Designing an antibody Fv against a polymerase nucleotidyl transferase domain

The target is a polymerase nucleotidyl transferase domain-containing protein from unclassified Bacteroidota.

Target sequence: MDEILLNTNKIVLGQVKSALEKTFKHEIKDVILFGSRAKGNANKYSDYDILLILNKDQYDWKYKHKIMGVIYDIELEKNVYIDIHILSEHELKNTLRGTQQIFTSAVKHGVYA

Starting antibody: VH: QVQLVQSGAEVKKPGSSVKVSCKASGGSVSRQGISWVRQAPGQGLEWMGWILLSLGKTNYAQKFQGRVIITADESSNTAYMELNSLKSEDTAVYYCAKMPHSNLSPSYIYRFLTLTIWGQGTMVTVSS VL: DIVLTQTPLSLPVSLGDQASISCRSSQSVVDDDGDTFLHWYLQKPGQSPKLLIYKVSKRYSGVPDRFSGSGSGTDFTLKISRVEAEDLGVYFCSQVDPNGRITFGAGTKLELK

The predicted pose of the binder on its target:
């Protein structure tokens, strides 16, 4: 894995967490990089696959839209592409959605911000 | 970074059709939107339409409705713009441009329709 | 359709000058949430257009801070604090309406005196 690419991944991941915490404060629990960039088989053009874990139990489309706006601004500022997946801690622990392999794998094996 | 490479220049007769290709590298057209914009010589930019393959949705400017067809092929990572019934006024450079990925509700897509990366352009000359 | 009117159509400058370009829309381009999807592009001689400013005032990745955008409602301005040779070209404003349709202004050519 290219050392420059690993450092870039950390920088972008940290910027995502910082920007989300600025807007949403304590409602942001974890920001987890997964997929090819976390596994070490990405190139500089690969998407950032990111799982966002929220402290919030319930959220609607408008809340999700605000998150997407923060992500979009980072994408344009840094010229990167971020595939954001949103899951509350309640959903992770207490619902069938939390049992999906994409989420359980990201929680166990992903790179935390 | 993502690059968009377009097919080469074309010379066409009035009444014919042209199909310009736009191949993405460093990204996927299925996860990105592609917009088509043209520029007649010495003129400004004119939006023609876009495709969002992930949503199975196209949108066309009213001026080109019925004459333009925008498609994409995921297997070749290529978008296409076909313009039918060509006239001399259609002589222009045709650009494709990347729009950011959208996994939002269709009612919010407009918030994310910036043209971030542009292809090199394809000159289409329609001569009588 | 929304019409974007740019003034001036030609703006002769000396290097180092401040430049100001106006874009006026035929109707408000502010959405129901108070956001404005008005963007600026630069087309340098012999090149494809490039995104410069998005959402009125936000700089795209790599755009120098001598570029600034402002405005609200129907009146928008792009300013260049000190024009450099690489800034010469045609500037286009653009808007996106709620139906996802895109329009461009006619352009302003920034050129040397």
């Amino acid at each position: 894995m290219d050392e420059i690419l690993l450092n870039t991944n950390k920088i972008v991941l940290g910027q995502v967490k910082s920007a989300l915490e600025k807007t949403f404060k304590h409602e942001i629990k974890d920001v987890i990089l997964f997929g090819s960039r976390a596994k070490g088989n990405a190139n500089k053009y690969s998407d950032y696959d990111i799982l966002l874990i929220l402290n919030k139990d319930q959220y609607d489309w408008k809340y999700k839209h605000k998150i997407m706006g923060v992500i979009y601004d980072i994408e344009l500022e840094k010229n990167v592409y971020i595939d954001i997946h949103i899951l509350s801690e309640h959903e992770l622990k207490n619902t069938l959605r939390g049992t999906q392999q994409i989420f359980t794998s990201a929680v166990k094996h992903g790179v935390y911000a | 970074q993502v690059q968009l490479v377009q097919s080469g220049a074309e010379v066409k007769k009035p009444g014919s059709s042209v199909k310009v290709s736009c191949k993405a590298s460093g990204g996927s057209v299925s996860r990105q939107g592609i917009s088509w914009v043209r520029q007649a010589p010495g003129q400004g930019l004119e939006w023609m339409g876009w495709i969002l393959l992930s949503l199975g949705k196209t949108n066309y400017a009213q001026k080109f409705q019925g004459r333009v067809i925008i498609t994409a092929d995921e297997s070749s990572n290529t978008a296409y713009m076909e313009l039918n019934s060509l006239k001399s006024e259609d002589t222009a450079v045709y650009y494709c441009a990347k729009m950011p990925h959208s996994n939002l509700s269709p009612s919010y897509i407009y918030r994310f329709l910036t043209l971030t990366i542009w292809g090199q352009g394809t000159m289409v000359t329609v001569s009588s | 359709d929304i019409v974007l009117t740019q003034t001036p159509l030609s703006l002769p400058v000396s290097l180092g000058d401040q430049a100001s370009i106006s874009c006026r829309s035929s109707q408000s381009v502010v959405d129901d949430d108070g956001d404005t999807f008005l963007h600026w592009y630069l087309q340098k001689p012999g090149q494809s257009p490039k995104l410069l400013i998005y959402k009125v005032s936000k700089r795209y990745s790599g755009v120098p801070d001598r570029f600034s955008g402002s405005g609200s409602g129907t009146d928008f301005t792009l300013k260049i604090s000190r024009v450099e040779a690489e800034d010469l070209g045609v500037y286009f404003c653009s808007q996106v309406d709620p139906n996802g349709r895109i329009t461009f202004g006619a352009g302003t050519k920034l050129e040397l005196k």

All structures and binding effects described here are computed predictions, not laboratory measurements.

The first variant is heavy L104I, with residues numbered sequentially along each chain. Heavy Leu104 sits in CDR-H3 and rests against target Met68. The predicted interface after this replacement is plausibly more stable. The isoleucine only grazes target His65 and Met68, while heavy Arg111 and Phe112 lose their contacts with His65. Branching nearer the backbone may alter how the loop settles, but the contacts do not explain the gain. Ile104 is carried forward.

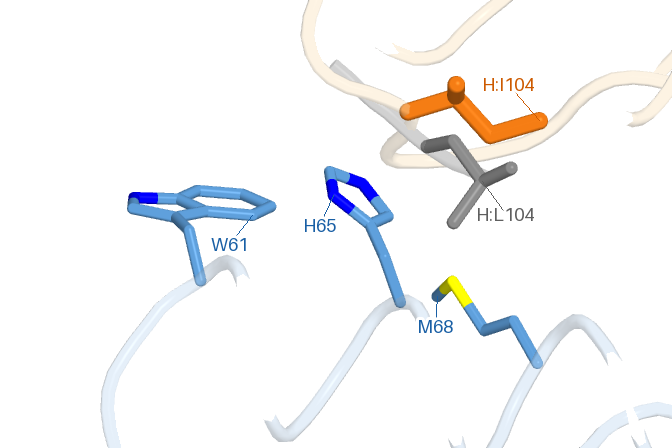
Heavy L104I beside target Trp61, His65 and Met68, with the old side chain gray, the new one orange and target residues blue. Here and below, any dashes link polar atoms that lie close in one sampled model; a bond that most other predictions lack is treated as absent in the text.

Next comes light Y54W, in the framework. The tyrosine lies against target Asp73 and Leu76 and hydrogen bonds to the Asp73 backbone. The binder is predicted to gain affinity over the best design so far. Tryptophan keeps both neighbors, also hydrogen bonds to Asp73, and reaches target Glu77. Its larger ring probably covers more of this helix while still offering a hydrogen bond donor. Trp54 is kept.

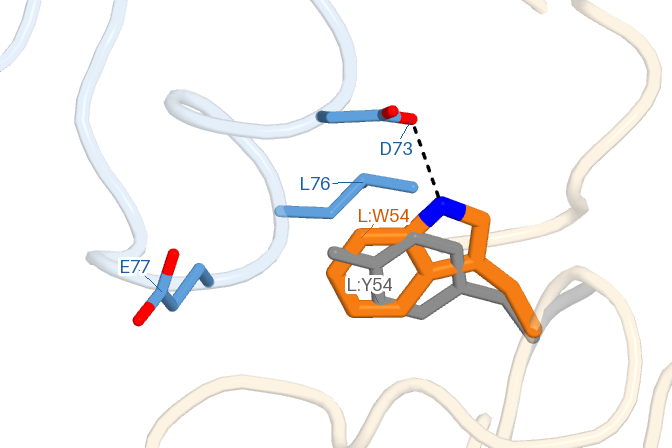
Light Y54W with target Asp73, Leu76 and Glu77.

Heavy N103V replaces a CDR-H3 asparagine that only brushes target Trp61, His65 and Met68. As I read the prediction, this is a large loss for binding. The variant cannot be placed reliably on the target, so there are no new contacts to interpret. The asparagine may help shape the loop, and it stays.

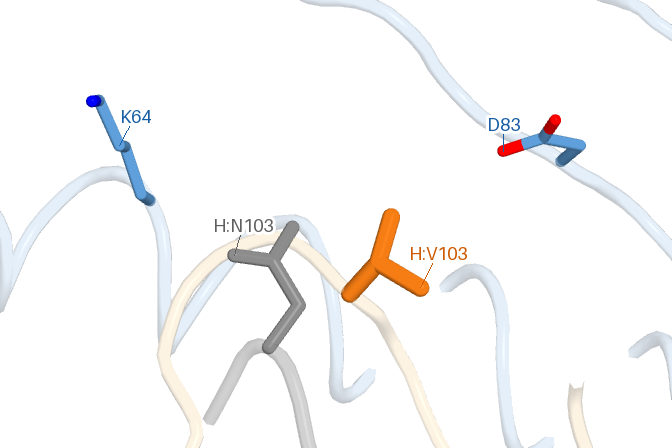
Heavy N103V with target Lys64 and Asp83.

Heavy S102L + L113F enlarges two CDR-H3 residues, neither in consistent contact with the target. The modelled interface is plausibly far less stable, and no dependable binding arrangement emerges. The added bulk may disturb the loop, although we cannot tell which replacement is responsible. Both are dropped.

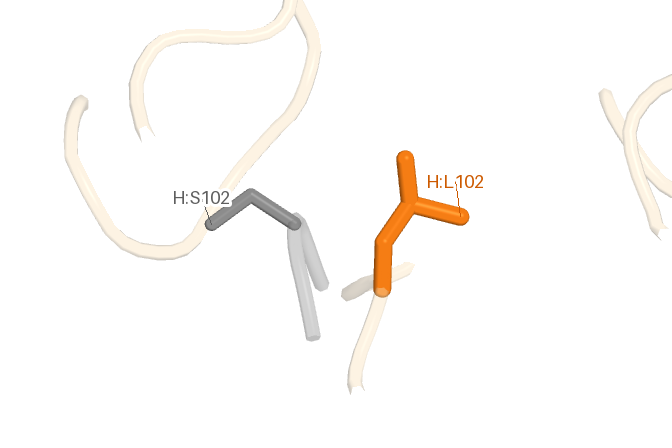
Heavy S102L laid onto the earlier design's pose, with no target residue near enough to draw.

Heavy Q32F + T116N changes Gln32 in CDR-H1, which has no regular target partner, and Thr116 in CDR-H3, which skims target Tyr72 and Leu76. Predicted affinity falls sharply relative to the best design so far. Phe32 finds no partner either, while heavy Asn116 and Pro100 now lean on Leu76. These added contacts do not account for the loss, and neither replacement is kept.

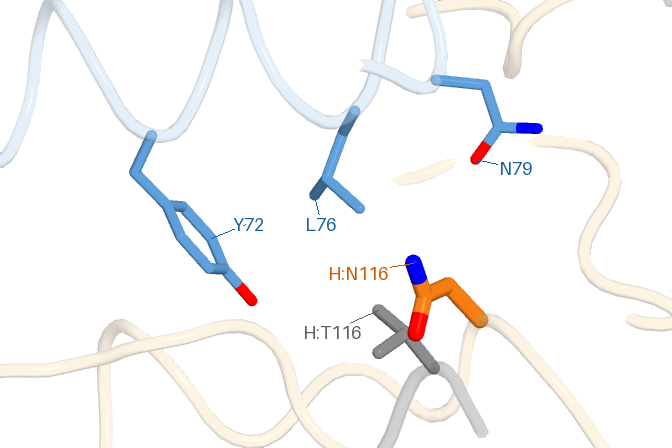
Heavy T116N with target Tyr72, Leu76 and Asn79.

Now consider heavy S102L + light W54Y. Ser102 has no lasting hold on the target, whereas Trp54 covers target Asp73, Leu76 and Glu77 and hydrogen bonds to Asp73. I read the computed result as a loss for binding. Leu102 remains unengaged, and the restored tyrosine bonds to the Asp73 backbone but misses Glu77. Light Lys58 gains a salt bridge to Asp73 and light Ser61 meets Glu77, but heavy Phe112 loses its backbone hydrogen bond to target Tyr72 and heavy Thr114 leaves Leu76. The earlier single replacement suggests that giving up tryptophan contributes, though Leu102 may as well. The pair is discarded.

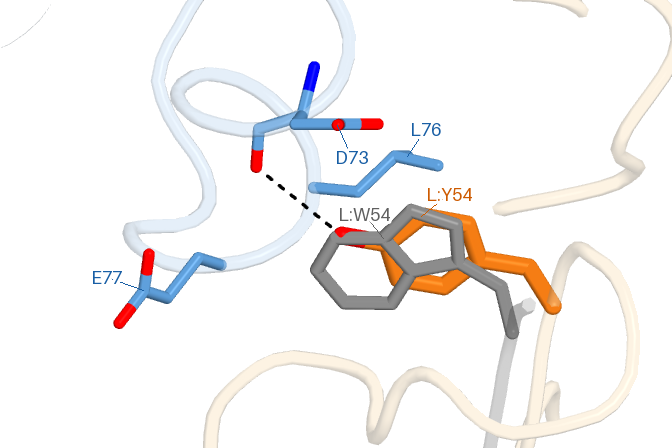
Light W54Y with target Asp73, Leu76 and Glu77.

Heavy K98N removes a positive charge at the base of CDR-H3, where the lysine just reaches target Tyr81. The interface is expected to be much less stable, and the variant has no trustworthy placement. So large an effect from so faint a contact suggests that Lys98 supports the loop or the local charge balance. It is retained.

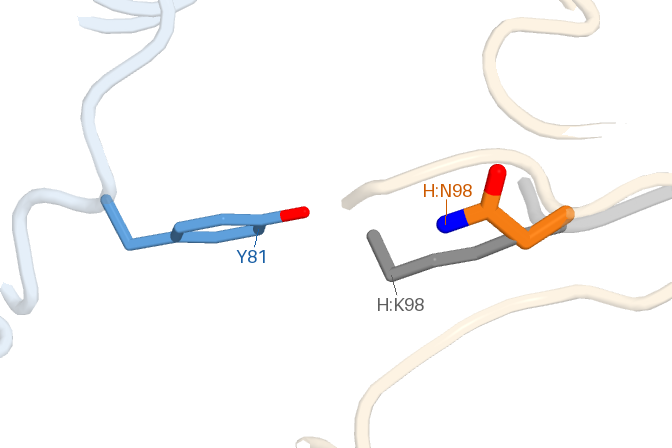
Heavy K98N laid onto the earlier design's pose, with target Tyr81.

Heavy N103L returns to the asparagine that brushes target Trp61, His65 and Met68. The binder shows a large loss in predicted affinity. This happens even though leucine settles against Met68 and heavy Arg31 gains a salt bridge to target Asp83. Since valine and leucine both fare badly, the loop probably depends on asparagine's polar amide or its backbone preferences. Asn103 stays.

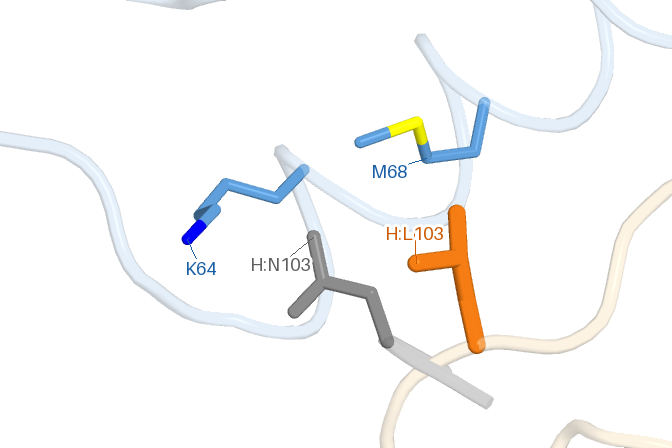
Heavy N103L with target Lys64 and Met68.

Heavy Y108H alters a CDR-H3 tyrosine lying against target Lys62 and His65. To my eye, the prediction is a major loss for binding. Histidine contacts target Trp61 instead, while heavy Arg31 pairs with target Asp83 and heavy Thr116 meets target Leu76. The smaller, more polar ring may cover this end of the helix less well. The variant is set aside.

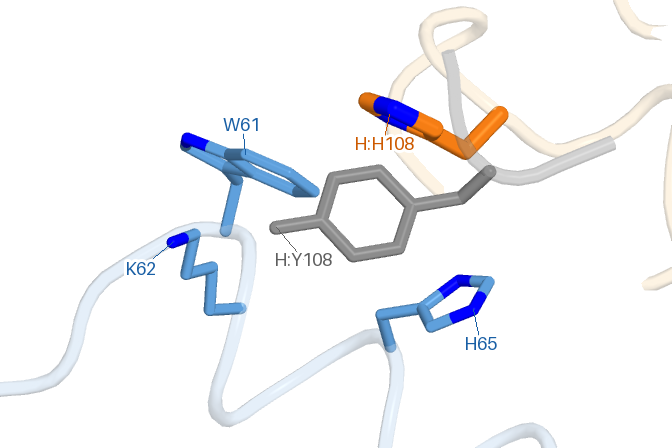
Heavy Y108H with target Trp61, Lys62 and His65.

Heavy I104N puts an amide in place of the isoleucine, which in the best design so far presses on target His65 and Met68. The computed interface is plausibly far less stable. The binder shifts, leaving Asn104 in faint contact with target Asp83, Ile84 and His85. Heavy Gln1 comes away from target Tyr45, and target Asp73 loses its hydrogen bond with light Trp54 and its packing with light Lys58. The patch around Met68 probably suits a nonpolar partner, so Ile104 remains.

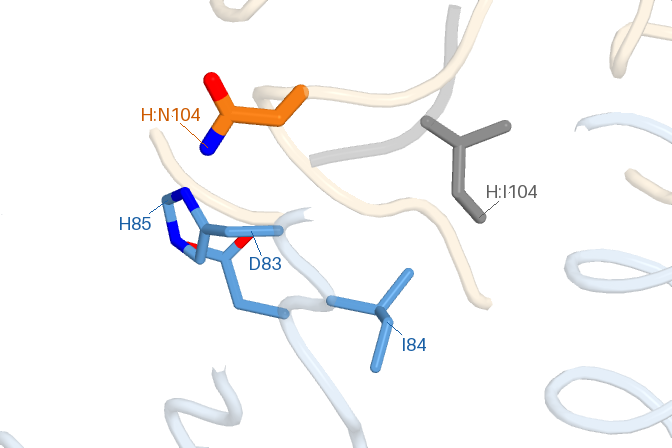
Heavy I104N with target Asp83, Ile84 and His85, the old binder laid onto the new pose.

Heavy Y108L offers an aliphatic side chain where tyrosine meets target Lys62 and His65. The binder is expected to lose affinity relative to the best design so far. Leucine keeps His65 but trades Lys62 for target Trp61. Neither leucine nor histidine holds Lys62, so tyrosine's reach may matter, and keeping His65 may be why leucine costs less. Tyr108 is retained.

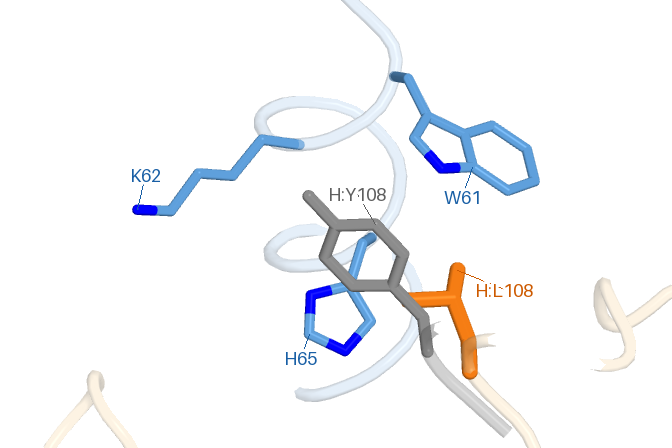
Heavy Y108L with target Trp61, Lys62 and His65.

Heavy R111L replaces a CDR-H3 arginine in glancing contact with target Tyr72. I take the modelled result as a loss for binding. Leucine does settle against target His65, so the contacts alone give no explanation. Arginine's charge or hydrogen bonding may help organize the loop, and it stays.

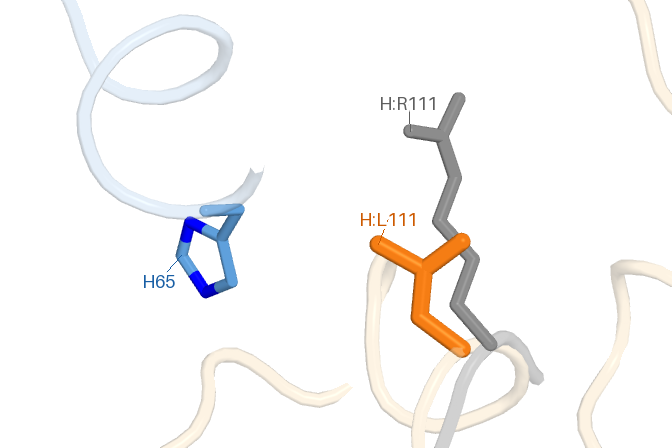
Heavy R111L with target His65.

Heavy S105A + F112Y removes one hydroxyl from CDR-H3 and adds another. Ser105 makes a backbone hydrogen bond to target His65, and Phe112 lies across target Met68, Gly69 and Tyr72, with a backbone hydrogen bond to Tyr72. The predicted interface is plausibly less stable. The binder moves: Ala105 meets Met68, and Tyr112 adds His65 to the ring's neighbors but lacks the bond to Tyr72. Heavy Arg31 gains salt bridges to target Asp47 and Asp83, and heavy Gln32 reaches target Tyr81. However, light Trp54 loses its hydrogen bond to target Asp73, light Lys58 its packing there, and light Ser61 its backbone bond to target Leu76. These losses may outweigh the gains, but neither replacement can be blamed alone. Both are dropped.

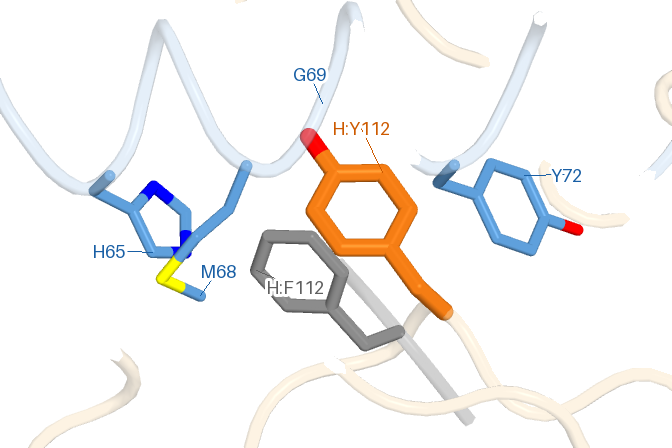
Heavy F112Y with target His65, Met68, Gly69 and Tyr72.

Heavy P100N + light D33N changes a CDR-H3 proline that grazes target Tyr72 and a CDR-L1 aspartate that currently has no consistent partner. The binder is predicted to gain affinity over the best design so far. It repositions, with Asn100 against target Leu76 and Asn33 lightly touching target Lys62, His65 and Lys66. Heavy Arg31 forms salt bridges to target Asp47 and Asp49. In exchange, heavy Gln1 and Tyr108 stop packing against target Tyr45 and His65, respectively, and heavy Phe112 loses its backbone bond to Tyr72. Freeing the backbone from proline, removing a negative charge, or both may permit a better fit. The two are carried forward together.

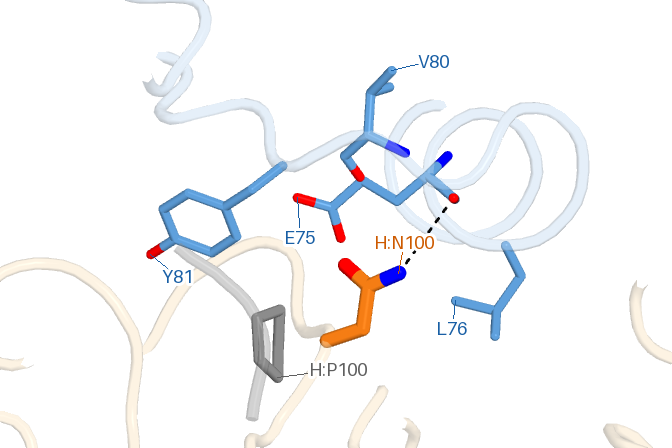
Heavy P100N with target Glu75, Leu76, Val80 and Tyr81, the old binder laid onto the new pose.

The best design overall carries heavy P100N + L104I and light D33N + Y54W. It is predicted to bind far better than the start, with moderate confidence in its modelled interface.

Final antibody: VH: QVQLVQSGAEVKKPGSSVKVSCKASGGSVSRQGISWVRQAPGQGLEWMGWILLSLGKTNYAQKFQGRVIITADESSNTAYMELNSLKSEDTAVYYCAKMNHSNISPSYIYRFLTLTIWGQGTMVTVSS VL: DIVLTQTPLSLPVSLGDQASISCRSSQSVVDDNGDTFLHWYLQKPGQSPKLLIWKVSKRYSGVPDRFSGSGSGTDFTLKISRVEAEDLGVYFCSQVDPNGRITFGAGTKLELK

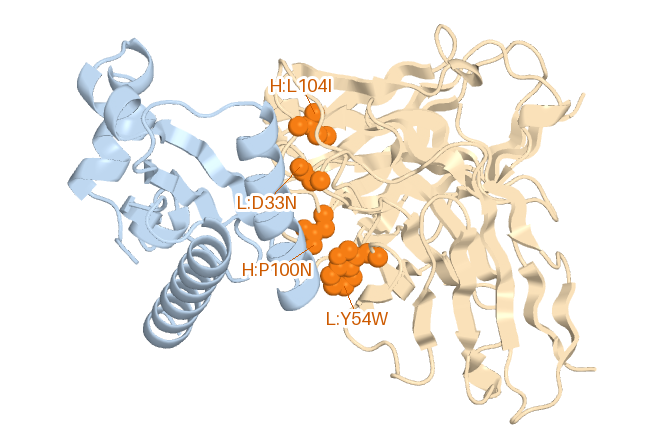
The whole final complex, with the target pale blue, the binder pale orange and side chains that differ from the start as orange spheres.

The predictions favor a binder that covers the target's helical surface from Trp61 to Glu77 with aromatic side chains. In the final model, heavy Tyr108, Tyr110 and Phe112 together span target Trp61, His65, Met68, Gly69 and Tyr72, while light Trp54 and Tyr60 meet target Leu76. Positive charges complement the target's aspartates: light Lys55 pairs with Asp73, and heavy Arg31 with Asp47, Asp49 and Asp83. Single replacements support tryptophan at light 54, isoleucine at heavy 104 and tyrosine at heavy 108, whereas the asparagines at heavy 100 and light 33 are supported only as a pair.

In the heavy chain, the predictions disfavor aliphatic replacements for Asn103 or Arg111, asparagine at 98 or 104, and smaller side chains at 108. Extra contacts are no guarantee, since Arg31 salt bridges also appear in variants predicted to bind worse. The favored designs preserve the polar residues Lys98, Asn103 and Arg111, which may hold CDR-H3 in shape even when they scarcely meet the target.